Target, a 4a-hydroxytetrahydrobiopterin dehydratase from unclassified Crocinitomicaceae (possibly a single domain of it): MNDSELYKFLNKYNWEIIENQIYKKFIFQNFSKATKFYNLIADEADKKNHHPKVISSYNKLEVFLTTHDEEEITYKDIELGITISNLFNNNYDE

Starting design, a 66-residue minibinder: QSEAERLLSFSNIELLVEFYDGDEAERNAIYDAYRAETGEDFEDVDTDTRIAFIRRKLREAVEAAQ

The predicted pose of the binder on its target:
């Protein structure tokens, strides 16, 4: 994966690079909404056998993705990042 | 140029974006084809395998249209 492809993803879905990880913060109306979204992420992570680091702070979820075995950002991270972004967009106002 | 030819020109990330943002019926057709060919669920394999399968089905579609 080259930098040009990575930046296309970052710009399209508003993710950032932090310490060799892709990162996004999601903000919700309340704790219950944040918890529900975390469960949606967990289901997709299990299906793809690829799991993020998640920091939960009341109505905020911070999601970090990297491929630890390769010590870099890979297409596994990007694929799950796309999926998480679409889950948020599809369920944002529910 | 066919839709399959257009998609084959995409980078891997653009292809993944199109696959997940695209038509649910088309995604389900890929899921079904993969299970029929391999006996595995498309979502249980690694990302590189998924990309390769999507590209192969696109190439098959281009060849069938010729």
């Amino acid at each position: 994966m080259n930098d040009s492809e990575l930046y296309k993803f970052l710009n399209k879905y508003n993710w950032e690079i932090i310490e060799n990880q892709i990162y996004k913060k999601f903000i919700f109306q309340n704790f219950s909404k944040a918890t529900k979204f975390y469960n949606l992420i967990a289901d997709e992570a299990d299906k793809k056998n690829h799991h993020p680091k998640v920091i939960s702070s009341y109505n905020k979820l911070e999601v970090f993705l990297t491929t630890h075995d390769e010590e870099e950002i890979t297409y596994k991270d990007i694929e799950l990042g796309i999926t998480i972004s679409n889950l948020f967009n599809n369920n944002y106002d529910e | 140029q066919s839709e399959a030819e257009r998609l084959l020109s995409f980078s891997n990330i653009e292809l993944l974006v199109e696959f997940y943002d695209g038509d649910e019926a088309e995604r389900n057709a890929i899921y079904d084809a993969y299970r029929a060919e391999t006996g595995e669920d498309f979502e249980d394999v690694d990302t590189d395998t998924r990309i390769a399968f999507i590209r192969r089905k696109l190439r098959e579609a281009v060849e069938a249209a010729q």

The site was mostly helical, taking in the target's N-terminal stretch from M1 to Y13, the segment around K47 and K48, and the helix running from Y75 to N86. The binder met it mainly with helices 2 and 4. All structures and binding outcomes here are predictions, with no experimental measurements behind them. Each round mutated the best design so far, called the parent.

## Round 1: Y20N

Y20N seemed to hurt predicted binding badly. In binder helix 2, Y20 had hydrogen-bonded to target E79 and packed against E79 and I82. The mutant could not be placed reliably on the target, perhaps because asparagine lacks the reach and the broad ring to do both jobs.

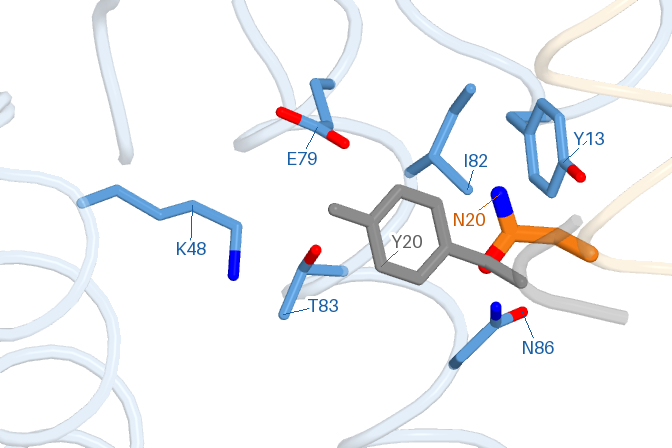
Y20N near target E79 and I82, with the old side chain in gray, the new one in orange and target residues in blue. Dashes in these pictures mark polar contacts in a single prediction; the text counts only contacts that most of the models share.

## Round 2: L16F, V17I, R50Y

The predicted effect of L16F, V17I and R50Y on binding was strongly negative. In the parent, L16 lay against target E79, V17 against target K12, Y13 and I82, and R50 of helix 4 formed a salt bridge with E79. Tyrosine cannot keep that charge pair, but the mutant's position was uncertain and no single change could be blamed.

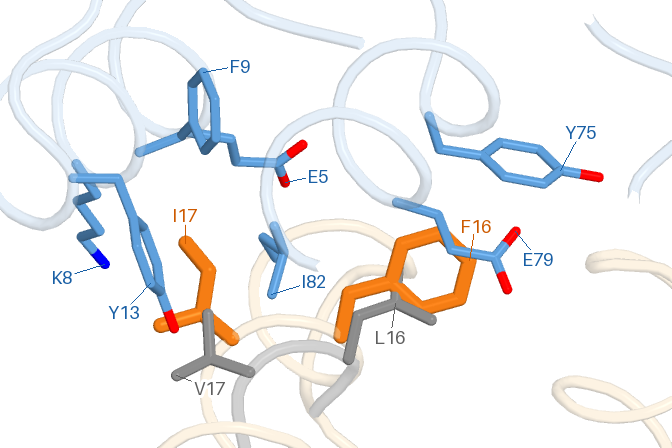
L16F and V17I among target F9, Y13, Y75, E79 and I82.

## Round 3: N12R

The binder bearing N12R was predicted to stick to the target less well than the parent. N12, at the start of helix 2, had packed on target Y75 and made a backbone hydrogen bond to target E5. Asparagine often caps a helix, which arginine does poorly, though there was no dependable model of the complex to check that idea.

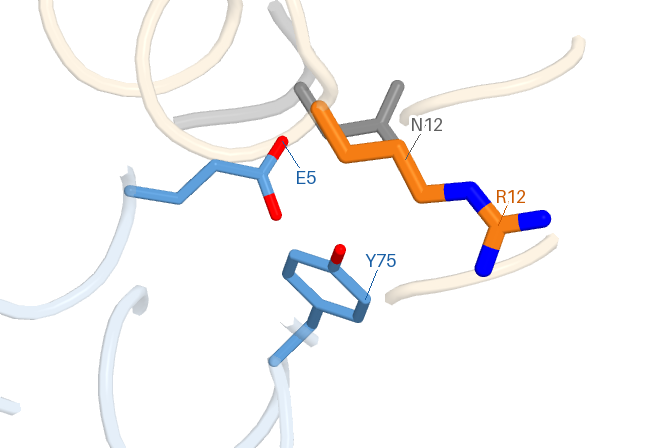
N12R beside target E5 and Y75.

## Round 4: T47F

T47F appeared to weaken predicted binding severely. T47, in helix 4, had nestled against target Y75, K76 and E79 and hydrogen-bonded to E79. No convincing binding mode emerged for the mutant. Phenylalanine has no hydroxyl and may have been awkwardly large here.

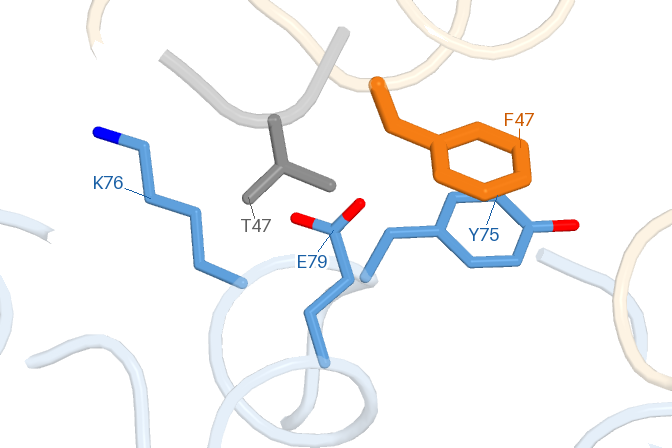
T47F with target Y75, K76 and E79.

## Round 5: E43P

The effect of E43P on computed binding was negative. Binder loop residue E43 had only grazed target K47 and K48, which hardly explains why the mutant lacked a well-defined placement. Proline may have constrained the loop leading into helix 4.

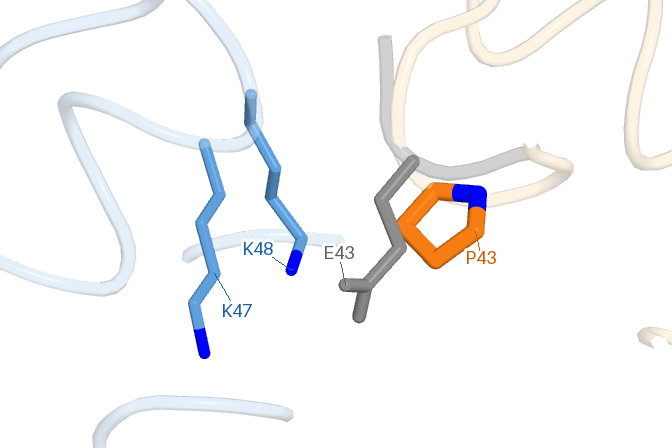
E43P near target K47 and K48.

## Round 6: L16I

With L16I, the binder was predicted to stick far better than the parent, and the mutation was kept. L16 had packed on target E79, whereas I16 also reached target Y75. Branching closer to the backbone probably suited the space beside that ring.

The rest of helix 2 adjusted too. Binder D21 gained packing on target K12, and binder E14 came against the like-charged target E5. Binder S11 lost its packing on E5, N12 its backbone hydrogen bond to E5, and I13 its contact with target F9.

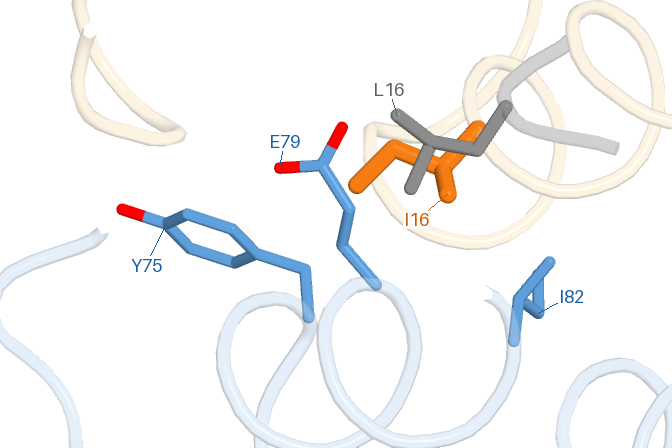
L16I with target Y75, E79 and I82.

## Round 7: Y20R

Y20R looked very harmful to predicted binding. Arginine could in principle have paired with target E79, but the complex could not be modelled with any certainty. A flexible, charged chain was apparently no substitute for a ring that lay against target E79 and I82 while its hydroxyl bonded to E79.

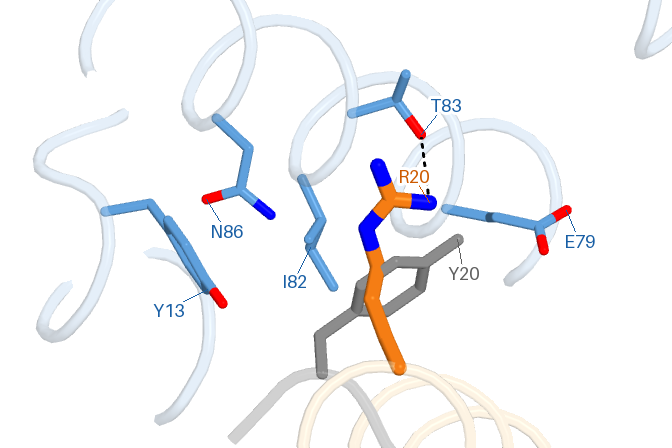
Y20R near target Y13, E79 and I82.

## Round 8: V17L

The modelled effect of V17L on binding was positive, and this design became the parent. By now, V17 in helix 2 only brushed target F9, I78 and I82. The longer leucine packed against target K8 and F9, probably filling nonpolar space that valine could not reach.

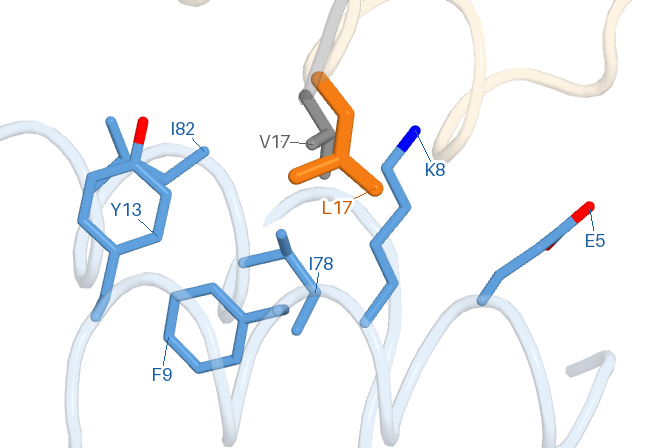
V17L with target K8, F9, I78 and I82.

## Round 9: Y20L

The binder carrying Y20L was expected to hold the target far more weakly than the parent. Leucine offered a nonpolar surface for target I82 but no hydrogen bond for target E79, and its placement was unresolved. With the asparagine and arginine results, this suggested that tyrosine's ring and hydroxyl mattered together.

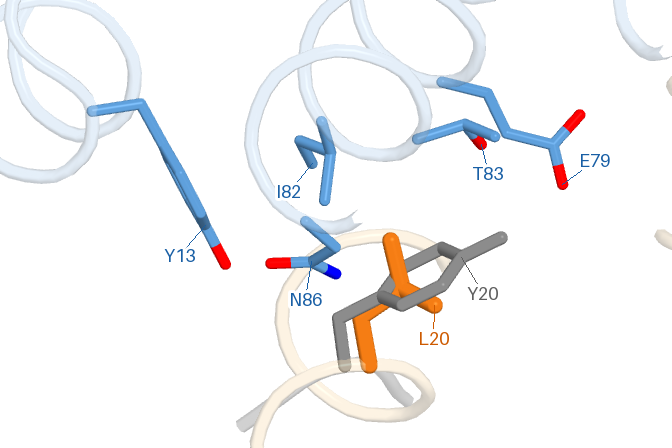
Y20L near target E79, I82 and T83.

## Round 10: E40I

E40I seemed not to matter for predicted binding. This binder loop position made no lasting contact with the target as either glutamate or isoleucine. The parent was retained.

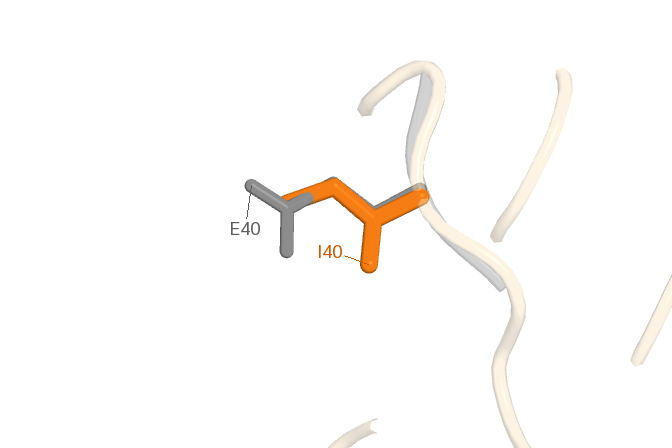
E40I, with no target residue close enough to be drawn.

## Round 11: E3R, E14Q, E43D

The combined effect of E3R, E14Q and E43D on predicted binding was positive, and all three were carried forward. Q14 kept the packing on target E5 without the clash of negative charges. Binder position 3, in helix 1, stayed clear of the target, and D43 skimmed target E44, K47 and K48 just as E43 had.

Elsewhere, binder D21 traded a salt bridge with target K12 for a hydrogen bond to target Y13, and binder R50 gained packing on target K48. Relief of repulsion at E5 is a plausible cause, but none of these mutations was tested alone.

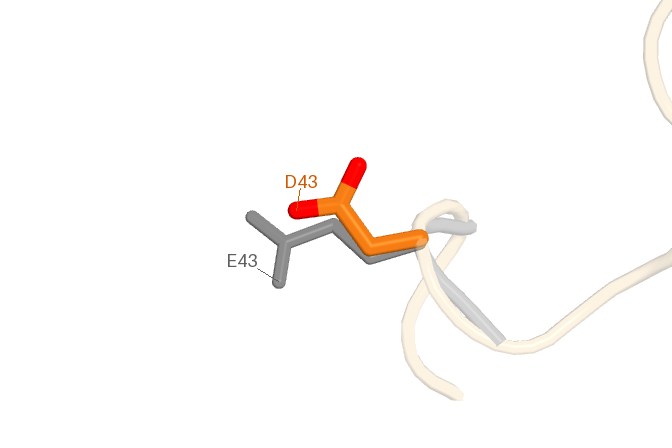
E43D, with no target residue near enough to be shown.

## Round 12: I13E

The I13E binder was predicted to stick less well than the parent. In helix 2, E13 touched the same target residues as I13 had: M1, E5, Y75 and I78. Binder L17 gained contact with E5, while binder S11 lost a hydrogen bond to it. A carboxylate probably sat poorly in this largely nonpolar patch, next to another acid.

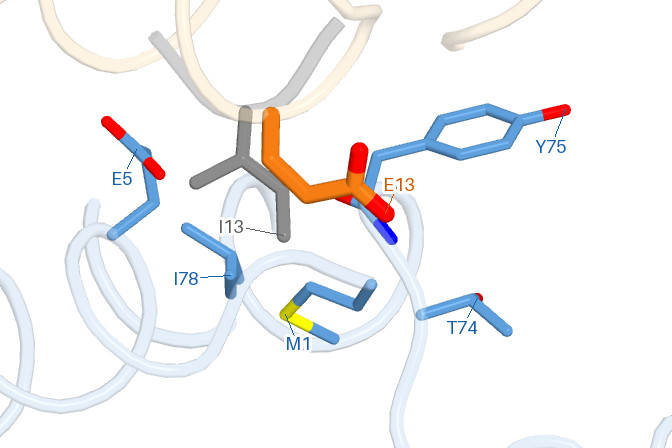
I13E among target M1, E5, Y75 and I78.

## Round 13: D43N, D48Y, R50W

D43N, D48Y and R50W together seemed to damage predicted binding greatly. Binder D48, in helix 4, had packed on and hydrogen-bonded to target Y75 and formed a salt bridge with target K76. Its replacement scarcely met Y75. W50 made no persistent contact, giving up the arginine's salt bridge to target E79, while N43 remained marginal.

Binder T47 also lost its packing on K76, and binder D21 switched from its hydrogen bond with target Y13 back to the salt bridge with target K12. The lost charge pairs of helix 4 are the likeliest cause, though the mutations were not separated.

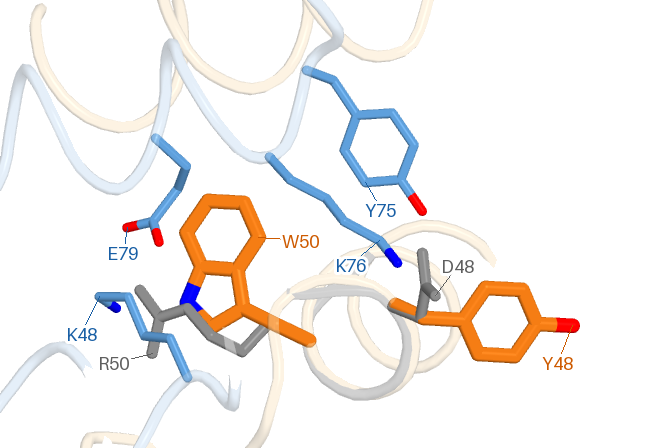
D48Y and R50W with target K48, Y75, K76 and E79.

## Round 14: D21Y

The computed effect of D21Y on binding was strongly negative. Both side chains packed on target K12 and Y13 from helix 2, but only aspartate hydrogen-bonded to Y13. Losing that bond, along with a negative charge near the lysine, probably outweighed anything the ring offered.

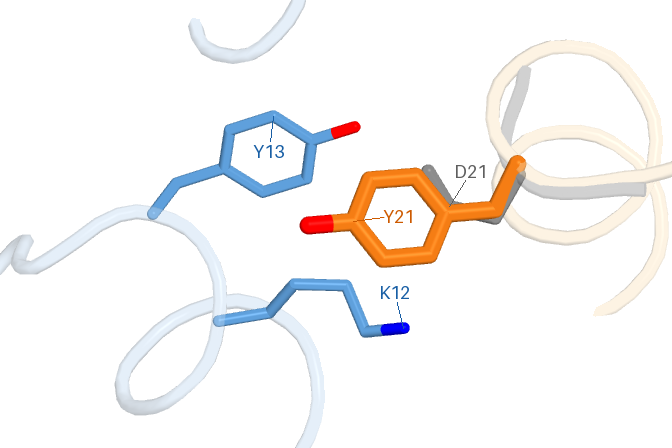
D21Y beside target K12 and Y13.

## Round 15: S9Q

The binder bearing S9Q was predicted to stick about as well as the parent, which stayed in place. Neither side chain at this helix 1 position engaged the target consistently.

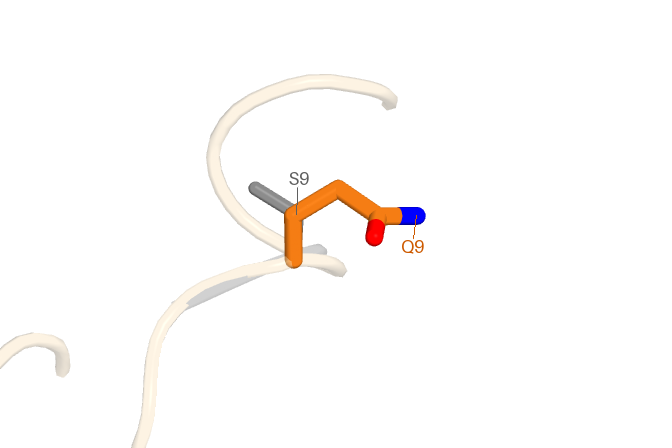
S9Q, with no target residue close enough to appear.

## Round 16: I13V

I13V appeared to make little difference to predicted binding and was not kept. Valine preserved the packing on target M1, E5, Y75 and I78. Set beside I13E, this suggested that nonpolar character mattered more here than exact size.

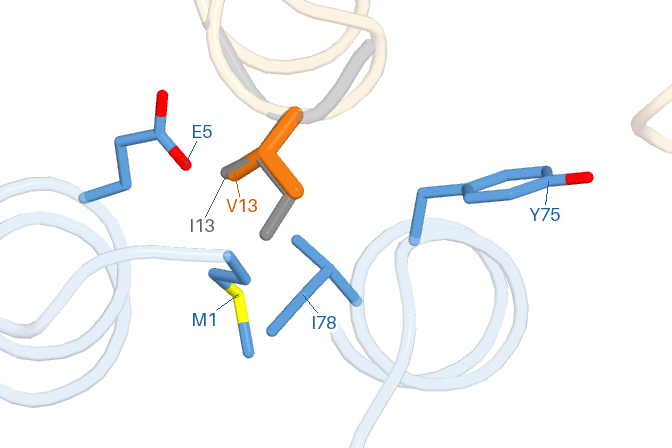
I13V among target M1, E5, Y75 and I78.

## Round 17: D43E, D44W, T47Y

The predicted effect of D43E, D44W and T47Y on binding was negative. Binder E43 gained a salt bridge and a backbone hydrogen bond with target K48 but sat near the like-charged target E44. In the same binder loop, W44 still packed on target K47 but lacked the aspartate's salt bridge. Binder Y47 spread onto target K48, H50 and L80 and made a backbone hydrogen bond with target Y75, giving up the threonine's bond to target E79.

Binder D46 lost packing on target K48, binder R50 lost packing on E79, and binder D21 again swapped target Y13's hydrogen bond for target K12's salt bridge. The new contacts apparently did not repay the lost ones, though each mutation's share is unknown.

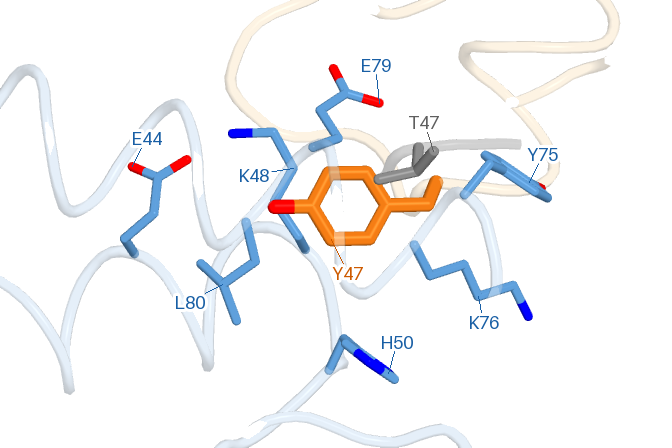
T47Y with target K48, H50, Y75, K76, E79 and L80.

## Round 18: I51L

With I51L, the binder was expected to stick about as well as the parent, so isoleucine stayed. Both residues packed on target Y75 from helix 4, and the position of the branch seemed unimportant.

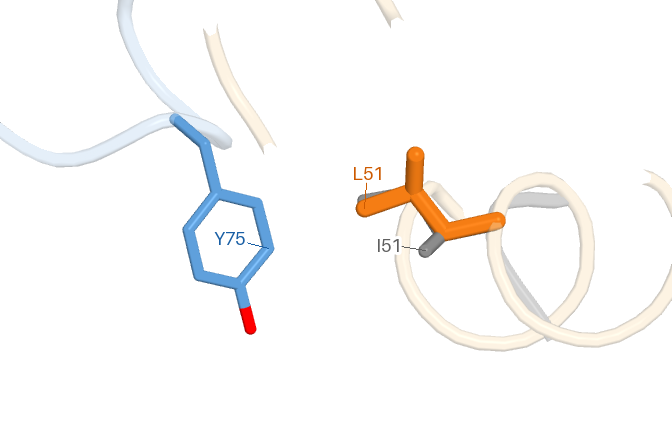
I51L beside target Y75.

## What this target wants

The best design came from round 11 and carried E3R, E14Q, L16I, V17L and E43D. It had a confidently modelled interface and was predicted to bind far better than the starting design.

Final sequence: QSRAERLLSFSNIQLILEFYDGDEAERNAIYDAYRAETGEDFDDVDTDTRIAFIRRKLREAVEAAQ

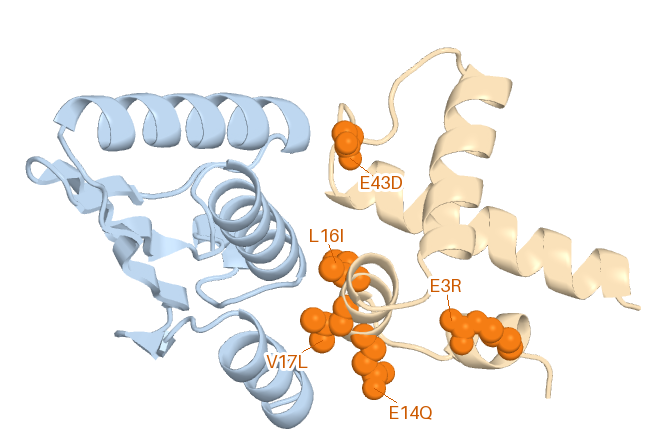
The final complex, with the target in pale blue, the binder in pale orange and side chains that differ from the start as orange spheres.

The predictions favor aliphatic side chains over the target's nonpolar surface: isoleucine or valine at binder position 13, isoleucine at 16 against target Y75 and E79, leucine at 17 against target K8 and F9, and isoleucine or leucine at 51 against Y75.

They also favor specific polar partners. Target E79 was held by binder Y20, T47 and R50, and target Y13 by binder D21. Binder D44 and D48 paired with target K47 and K76. The support is strongest for Y20, D21 and T47, since D44, D48 and R50 were changed only in combinations, as was the neutral Q14 beside target E5.

The predictions argue against replacing Y20, putting aromatic rings in place of those other polar partners, or introducing arginine at binder position 12, an acid at 13 or proline at 43. Binder positions 9 and 40, off the interface, tolerated the changes tried.